Designing a minibinder against bacterial lumazine synthase

The target is bacterial 6,7-dimethyl-8-ribityllumazine synthase.

Target sequence: MKTTVDTSGLPRIERPRAIHILCSKWYPELVRSLTTTCEKVLRANGFTDVITHTLPGSLELPLAARDLLAEDREHAIDAIICFGVIVKGETYHFEMISNECIRGLGDVMHEFRRPVIVEVIPVTDIAHAAVRAADDEYNKGIEAAVAAIEMIAWRRRVTRT

Starting binder sequence: LSVEFELTKTYSKEYNAVIVRAKAKDATKAELEELRAYLRKEYPQAKRVFLIPPDRNGIAKFILILPPGS

A model of the two together, with the target as the first chain:
Amino acid sequence: MKTTVDTSGLPRIERPRAIHILCSKWYPELVRSLTTTCEKVLRANGFTDVITHTLPGSLELPLAARDLLAEDREHAIDAIICFGVIVKGETYHFEMISNECIRGLGDVMHEFRRPVIVEVIPVTDIAHAAVRAADDEYNKGIEAAVAAIEMIAWRRRVTRT
Amino acid sequence: LSVEFELTKTYSKEYNAVIVRAKAKDATKAELEELRAYLRKEYPQAKRVFLIPPDRNGIAKFILILPPGS
């Protein structure tokens, strides 16, 4: 099901810090469309420090996120946003890669208590991922940016960070 | 086209997209961009034409995203 996210009325972030975007190198035109759209929304909402990293694949995203947050002793990172496309080749191999990626990113988010937004798209048909990466209001980069902003605002409000 | 490609076209009803598979084993980046331009002319209604570079079998894919009612 294709959905949209309202970008009006987003909370205002006082003194925005860095957003790190981590993405898989596979399916580069799809992933770039997602990250470019995500970055546009972030910049329109006051985030000027947006850094994008390309990793060998989706399995490498949890370690990259962990290393960034472990080295961020000054709390200069507000959130991490992850993008990737995983296309089913063999049933158990596909599920194992997808599950480990999501589980690992969840562990990092909880260990470091920072928003880690996951838009790693596991699909059986590449057209599904392409529709979610098109240049329209259904682009999942929009949803990812909105989720990051909302989580940053919420956490600052309840954790005084 | 400077190179003729063997093409297979399928329509994804679920995602309203045309998937074009091209046998592109020794195709250059420029030849693939020429094919993309050709497909844009054939499908001027397409909102986006994504290129997936050739796989290990030499098959490149173009995914043409169609607007509703196309």
């Amino acid at each position: 099901m294709k959905t949209t996210v309202d970008t009006s009325g987003l909370p205002r972030i006082e003194r925005p810090r860095a957003i790190h975007i981590l993405c898989s190198k596979w399916y580069p035109e799809l992933v770039r469309s997602l990250t470019t759209t995500c970055e546009k929304v972030l910049r329109a909402n006051g985030f000027t420090d947006v850094i994008t990293h390309t990793l060998p694949g989706s399995l490498e995203l949890p370690l990259a996120a962990r290393d960034l947050l472990a080295e961020d002793r000054e709390h200069a990172i507000d959130a991490i946003i992850c993008f990737g496309v995983i296309v089913k080749g063999e049933t158990y191999h596909f599920e194992m890669i997808s599950n480990e990626c999501i589980r690992g990113l969840g562990d990092v988010m909880h260990e470091f208590r920072r928003p880690v937004i996951v838009e790693v798209i596991p699909v059986t048909d590449i057209a599904h991922a392409a529709v979610r990466a098109a240049d329209d209001e259904y682009n999942k980069g929009i949803e990812a940016a909105v989720a990051a902003i909302e989580m940053i605002a919420w956490r600052r409000r309840v954790t005084r960070t | 086209l400077s190179v003729e490609f063997e093409l297979t076209k399928t329509y994804s009803k679920e995602y309203n997209a045309v998937i074009v598979r091209a046998k592109a084993k020794d195709a250059t980046k420029a030849e693939l961009e020429e094919l993309r331009a050709y497909l844009r002319k054939e499908y001027p209604q397409a909102k986006r034409v994504f290129l997936i570079p050739p796989d290990r079998n030499g098959i490149a894919k173009f995914i043409l995203i169609l607007p509703p009612g196309s």

All structures here are predicted, and each outcome is computed from the modelled interface rather than measured.

The first variant of the binder is Tyr15→Ile + Phe50→Gly. Tyr15, in a loop, lies against target Asp125, Ala127, His128 and Val131 and hydrogen-bonds to His128. Phe50, on strand 3, touches target Glu29, Leu30, Ser33, Ala130, Ala133 and Ala134. The variant is a far poorer predicted binder and cannot be placed reliably on the target. Glycine probably leaves the ring's site empty, although the loop substitution may contribute.

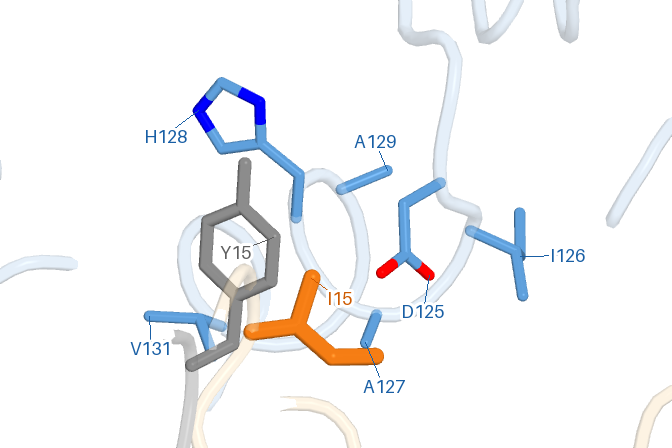
Tyr15→Ile overlaid on the earlier pose, with the old side chain gray, the new one orange, and target residues including His128 and Val131 blue. Only one of the repeated predictions is pictured each time, with dashes for its possible hydrogen bonds; a bond that most other predictions lack is treated as absent in the text.

In Tyr15→Trp + Ile52→Asp, the same tyrosine changes along with a strand 3 isoleucine that rests on target Tyr27 and Ile126. Predicted binding is much poorer. Trp15 keeps the hydrogen bond to target His128, but Asp52 loses Ile126 and sits near target Glu90. A carboxylate likely suits neither the hydrophobic patch nor its acidic neighbor.

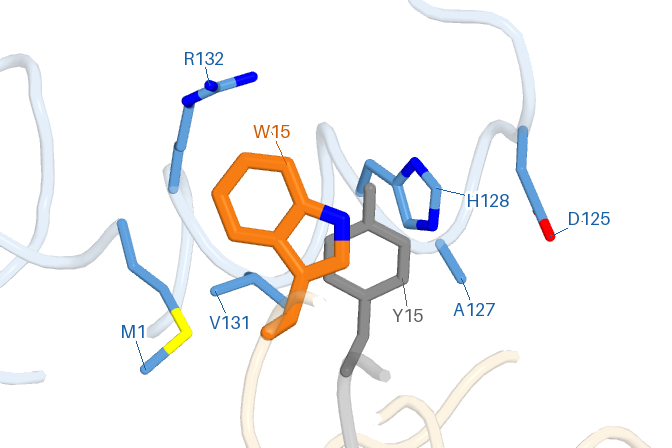
Tyr15→Trp beside target Met1, His128, Val131 and Arg132.

Next comes Ala17→Met + Arg36→Phe + Lys47→Ala + Phe50→Leu. Ala17, on strand 2, grazes target Ala127, while Arg36 on helix 1 and Lys47 on strand 3 form salt bridges with target Glu29 and Asp136, respectively. The result is a far poorer predicted binder, with no dependable bound arrangement. Removing both charges while shrinking the side chain at position 50 plausibly takes away too much support.

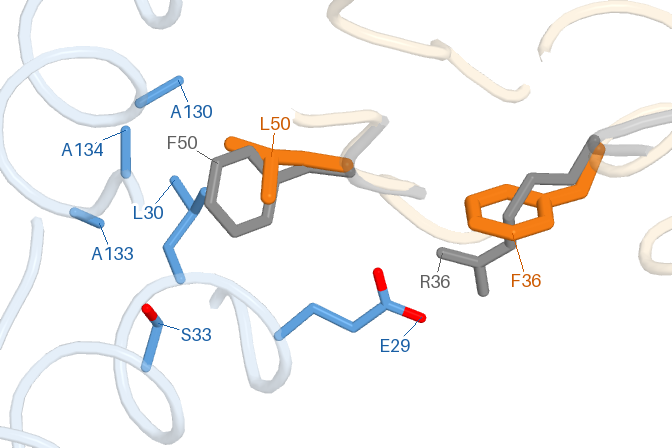
Phe50→Leu and Arg36→Phe overlaid on the earlier pose, near target Glu29, Leu30 and Ala133.

Arg36→Val + Lys47→Leu + Val49→Thr + Phe50→Gln alters the same two bridging residues and the phenylalanine, plus a valine that brushes target Glu29. This too is a much poorer predicted binder, and its position on the target is uncertain. Neither salt bridge can form, and polar glutamine is probably a poor match for a surface rich in leucine and alanine.

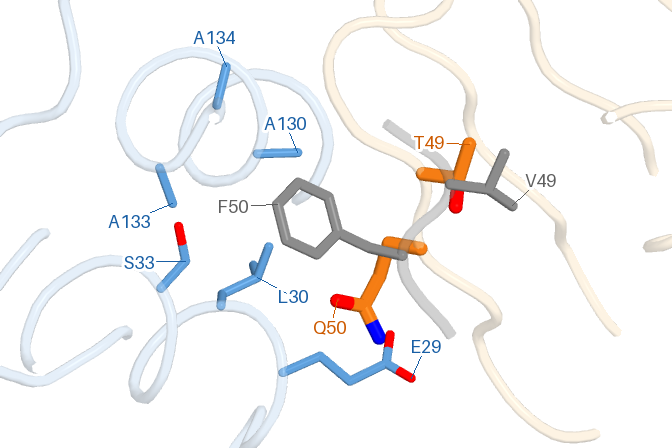
Phe50→Gln and Val49→Thr with target Glu29, Leu30, Ser33 and Ala130.

Tyr15→Asp + Arg48→Ser replaces the tyrosine beside target His128 and a strand 3 arginine that hydrogen-bonds to target Ser33 and pairs with Asp135. The variant is a better predicted binder and becomes the working design. Ser48 fits against target Ala134 and hydrogen-bonds to the backbone of Asp135, and binder Lys47 now leans on target Asp136. Asp15 touches target Ala127 and Val131, though it lies near the like charge of Asp125. The small serine may let strand 3 settle more snugly, but neither substitution is tested alone.

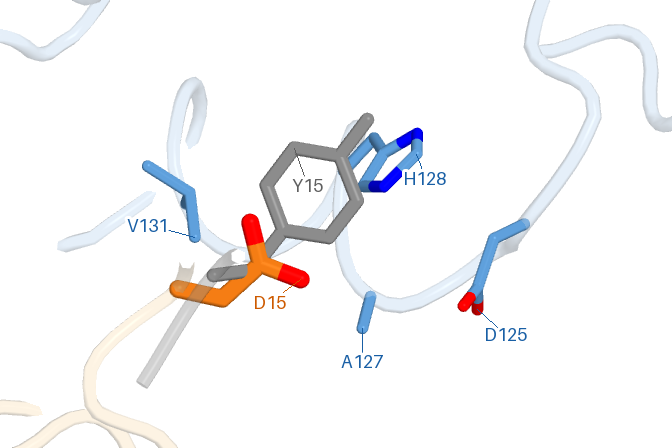
Tyr15→Asp among target Asp125, Ala127, His128 and Val131.

Arg36→Lys + Ile63→Asn changes the partner of target Glu29 and a strand 4 isoleucine that covers target Ile126, Ala127 and Ala130. The pair makes a poorer predicted binder. Lys36 preserves the salt bridge, whereas Asn63 reaches only Ala127. The likelier cost is therefore the exchange of hydrophobic packing for a polar amide.

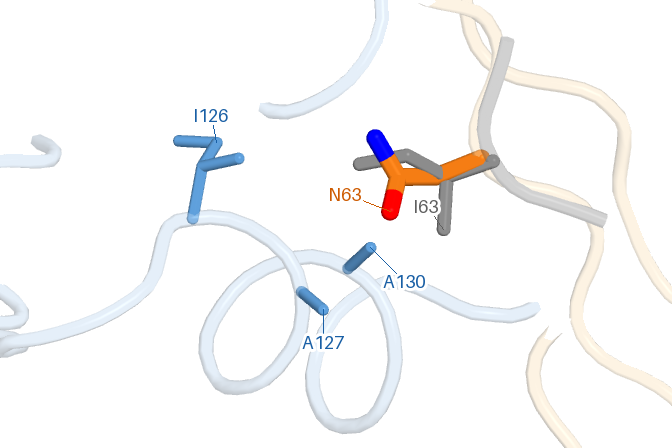
Ile63→Asn facing target Ile126, Ala127 and Ala130.

Arg36→Glu + Lys47→Arg + Ile63→Val + Ile65→Val revisits both bridging residues and Ile63, and adds Ile65, which lies on strand 4 against target Ala130, Val131 and Ala134. Binding is predicted to be far poorer. Arg47 pairs with target Asp136 and Glu137, Val65 keeps the same neighbors, and Val63 loses target Ile126. Glu36 now faces target Glu29, and this switch from attraction to repulsion is the leading suspect, perhaps compounded by thinner packing from the valines.

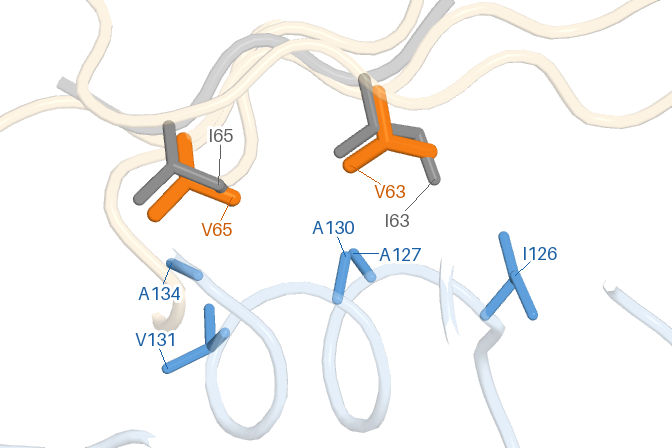
Ile65→Val and Ile63→Val with target Ile126, Ala130, Val131 and Ala134.

In Lys47→Arg + Phe50→Ala, the old residues contact target Asp136 and the patch around Leu30 and Ala133, respectively. The outcome is a far poorer predicted binder that finds no convincing placement. Because arginine keeps the positive charge, loss of the aromatic ring is the more probable cause. A methyl group can hardly span two target helices as phenylalanine does.

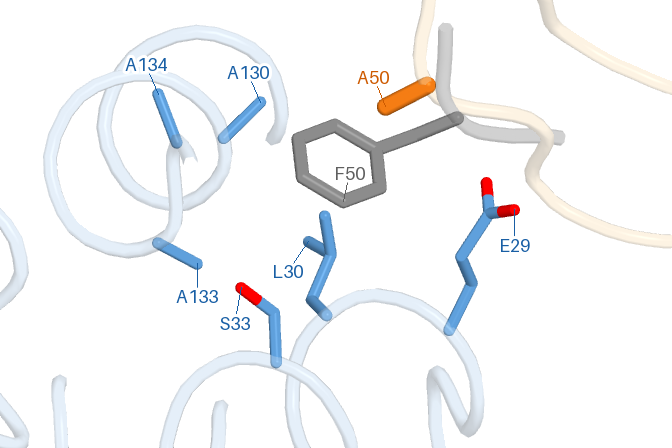
Phe50→Ala with target Leu30, Ser33, Ala130, Ala133 and Ala134.

Asp15→Gly + Arg36→Ile exchanges the loop residue on target Ala127 and Val131 and the arginine paired with Glu29. It gives a much poorer predicted binder. Gly15 only skims Val131, Ile36 makes no lasting contact, and binder Ile52 slips off target Ile126. A lost salt bridge and a more flexible loop may together loosen the interface.

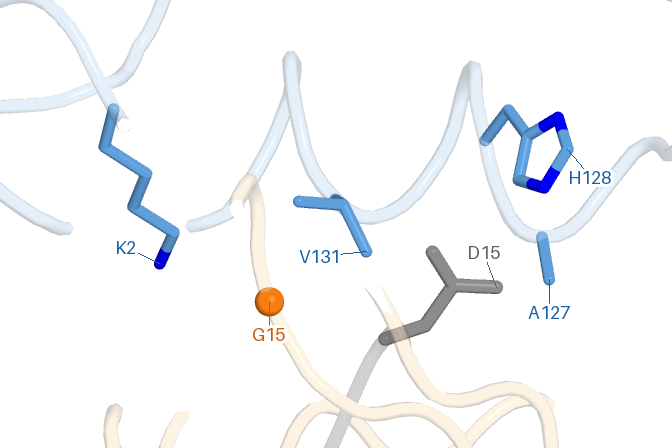
Asp15→Gly near target Lys2, Ala127, His128 and Val131.

Arg36→Asn + Leu51→Tyr involves two partners of target Glu29, the arginine through its charge and the strand 3 leucine through its backbone. This variant is a poorer predicted binder. Tyr51 retains the hydrogen bond, which needs no particular side chain, but Asn36 has no stable contact with the target. Asparagine, short and neutral, probably cannot stand in for arginine here.

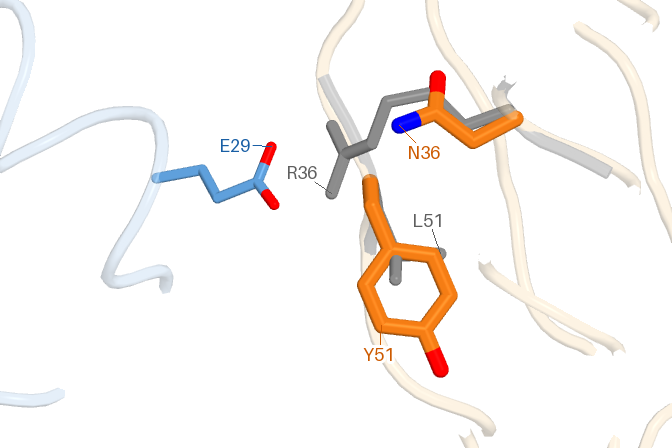
Leu51→Tyr and Arg36→Asn with target Glu29.

Ala17→Val + Asp26→Asn + Ala30→Lys + Pro54→Glu changes residues in strand 2, helix 1 and the loops, none of which consistently touches the target in the working design. The variant is a far better predicted binder, and all four substitutions are carried forward. Val17 lightly contacts target Lys2 and Val131, while the other three stay out of contact. Nearby, binder Glu14 hydrogen-bonds to the backbone of target Met1, and binder Asp15 gains hydrogen bonds with Lys2 and no longer sits close to target Asp125. Binder Glu33 likewise no longer crowds target Glu29. Valine favors strands and may help position the loop, but the contacts do not establish which substitution is responsible.

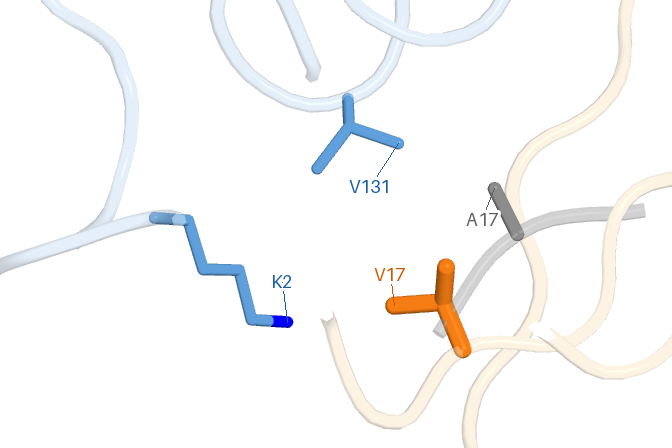
Ala17→Val beside target Lys2 and Val131, with the old binder overlaid on the new pose.

The next variant is Asp15→Ile + Ser48→Tyr. In the working design, Asp15 hydrogen-bonds with target Lys2 and forms a salt bridge with Arg132, while Ser48 engages target Ala134 and Asp135. A far poorer predicted binder results. Ile15 rests on target His128 and Val131 without the polar links, Tyr48 scarcely meets Asp135, and binder Lys47 loses its salt bridge. The loop seems to benefit from a polar side chain, and tyrosine may be too bulky at position 48.

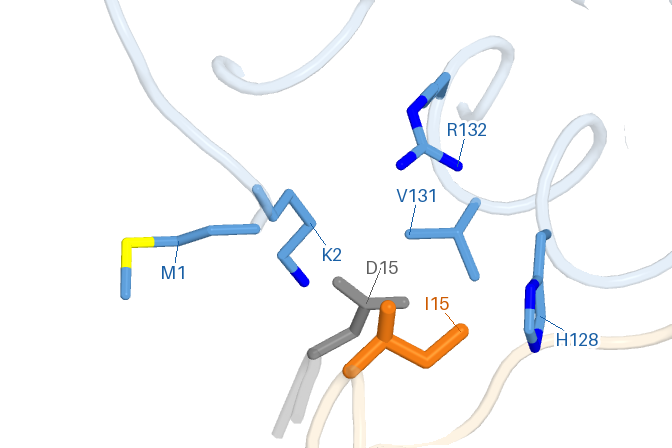
Asp15→Ile with target Lys2, His128, Val131 and Arg132.

Arg21→Glu + Ala22→Val alters strand 2, where Arg21 pairs with target Asp125 and Ala22 has no regular partner. Predicted binding is essentially unchanged. Glu21 now sits near the like charge of Asp125, and Val22 remains out of contact. This salt bridge apparently contributes little, perhaps because water screens it. The working design is kept.

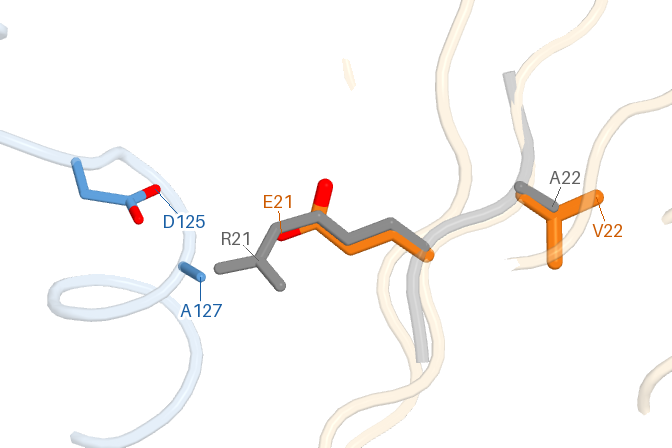
Arg21→Glu and Ala22→Val with target Asp125 and Ala127.

Asp15→Trp + Arg21→Val + Ser48→Val + Ile65→Trp replaces partners of target Arg132, Asp125, Asp135 and Ala130, in that order. The combination is a much poorer predicted binder. Trp15 lies across target Met1, Lys2, Val131 and Arg132 but cannot make the salt bridge, and neither valine holds a contact. Trp65 loses Ala130, and binder Phe50 loses target Ala134. The added bulk may disturb the fit while failing to repay the lost polar bonds.

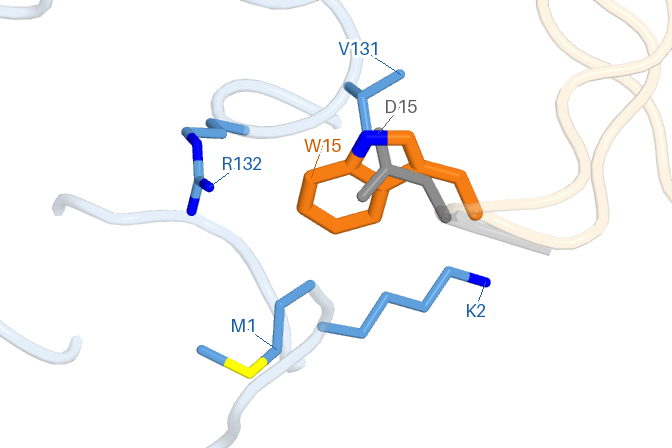
Asp15→Trp against target Met1, Lys2, Val131 and Arg132.

In Arg40→Lys + Glu54→Ala + Lys61→Gln + Ile63→Val, the first two residues have no persistent target contact, Lys61 grazes target Ile126, and Ile63 covers Ile126, Ala127 and Ala130. The variant is about as good a predicted binder as the working design, which stays in place. Gln61 still grazes Ile126, and Val63 keeps both alanines. Position 63 thus appears to tolerate a smaller side chain that remains hydrophobic.

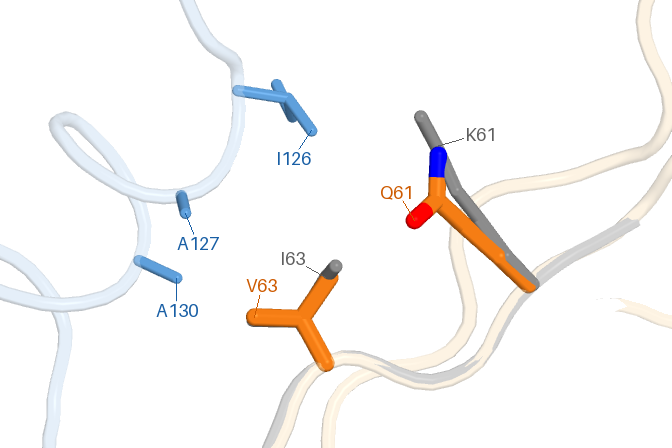
Ile63→Val and Lys61→Gln near target Ile126, Ala127 and Ala130.

Glu14→Val + Phe50→Lys + Leu51→Met + Ile65→Gln changes the residues hydrogen-bonded to target Met1 and Glu29, along with two that share target Ala130 and Ala134. This is a far poorer predicted binder, for which no trustworthy complex emerges. Burying a charge and an amide against a largely nonpolar surface is the likely problem, since both must give up water with little in return.

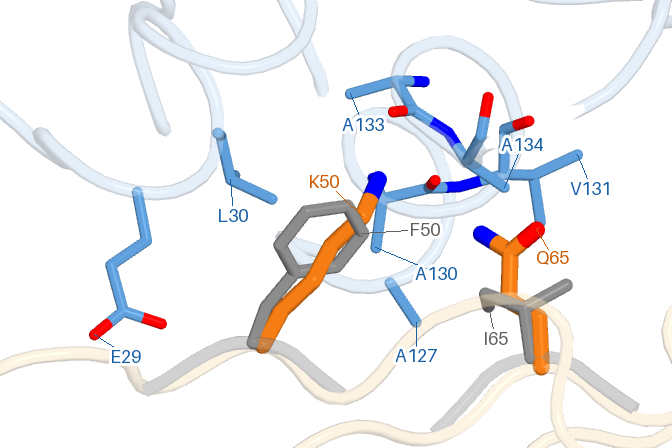
Phe50→Lys and Ile65→Gln overlaid on the earlier pose, near target Leu30, Ala130, Val131 and Ala134.

Lys47→Met + Ile65→Phe replaces the lysine paired with target Asp136 and the isoleucine on target Ala130, Val131 and Ala134. The variant is a poorer predicted binder. Met47 still touches Asp136 but has no charge to offer it. Phe65 keeps the same neighbors, while binder Ile63 loses Ala130. The missing salt bridge, crowding by the ring, or both could account for the decline.

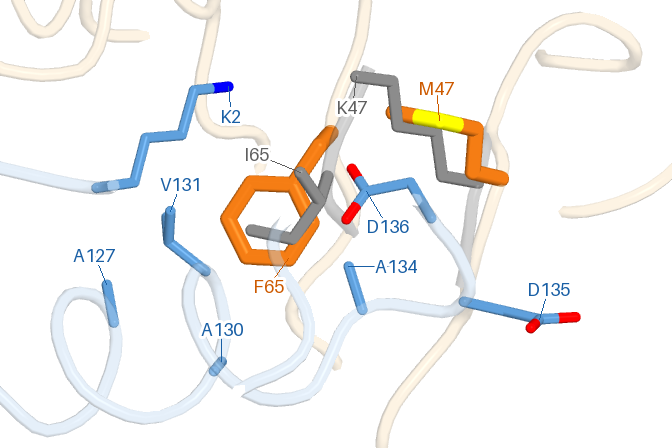
Ile65→Phe and Lys47→Met with target Ala130, Val131, Ala134 and Asp136.

The best design overall carries Tyr15→Asp + Ala17→Val + Asp26→Asn + Ala30→Lys + Arg48→Ser + Pro54→Glu. It is a far better predicted binder than the start, and its interface is modelled with confidence.

Final binder sequence: LSVEFELTKTYSKEDNVVIVRAKAKNATKKELEELRAYLRKEYPQAKSVFLIPEDRNGIAKFILILPPGS

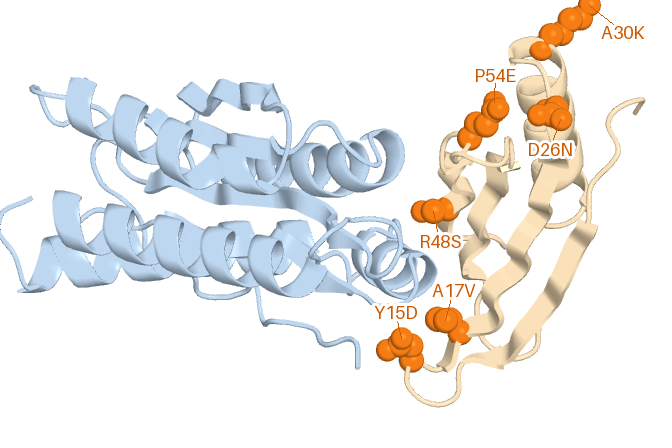
The final complex, with the target pale blue, the binder pale orange, and side chains that differ from the start as orange spheres.

For this target, the predictions favor a hydrophobic sheet face laid across the helices bearing target Leu30 and Ala130. Binder Phe50 is its center, supported by Ile52, Ile63 and Ile65, with valine tolerated at 63. Around it they favor positive side chains at binder positions 36 and 47, opposite target Glu29 and Asp136, and a small hydrogen-bonding residue such as serine at 48. In the loop, they favor binder Asp15 engaging target Lys2 and Arg132, with binder Glu14 reaching target Met1 and a valine nearby at position 17. The charge at binder position 21 seems to matter little.

Because every variant combines substitutions, these preferences are inferences. Taken together, the predictions argue against replacing the binder's Phe50, putting polar groups at 52, 63 or 65, installing bulky rings at 48 or 65, making position 15 hydrophobic, or giving up the positive charge at 36 or 47.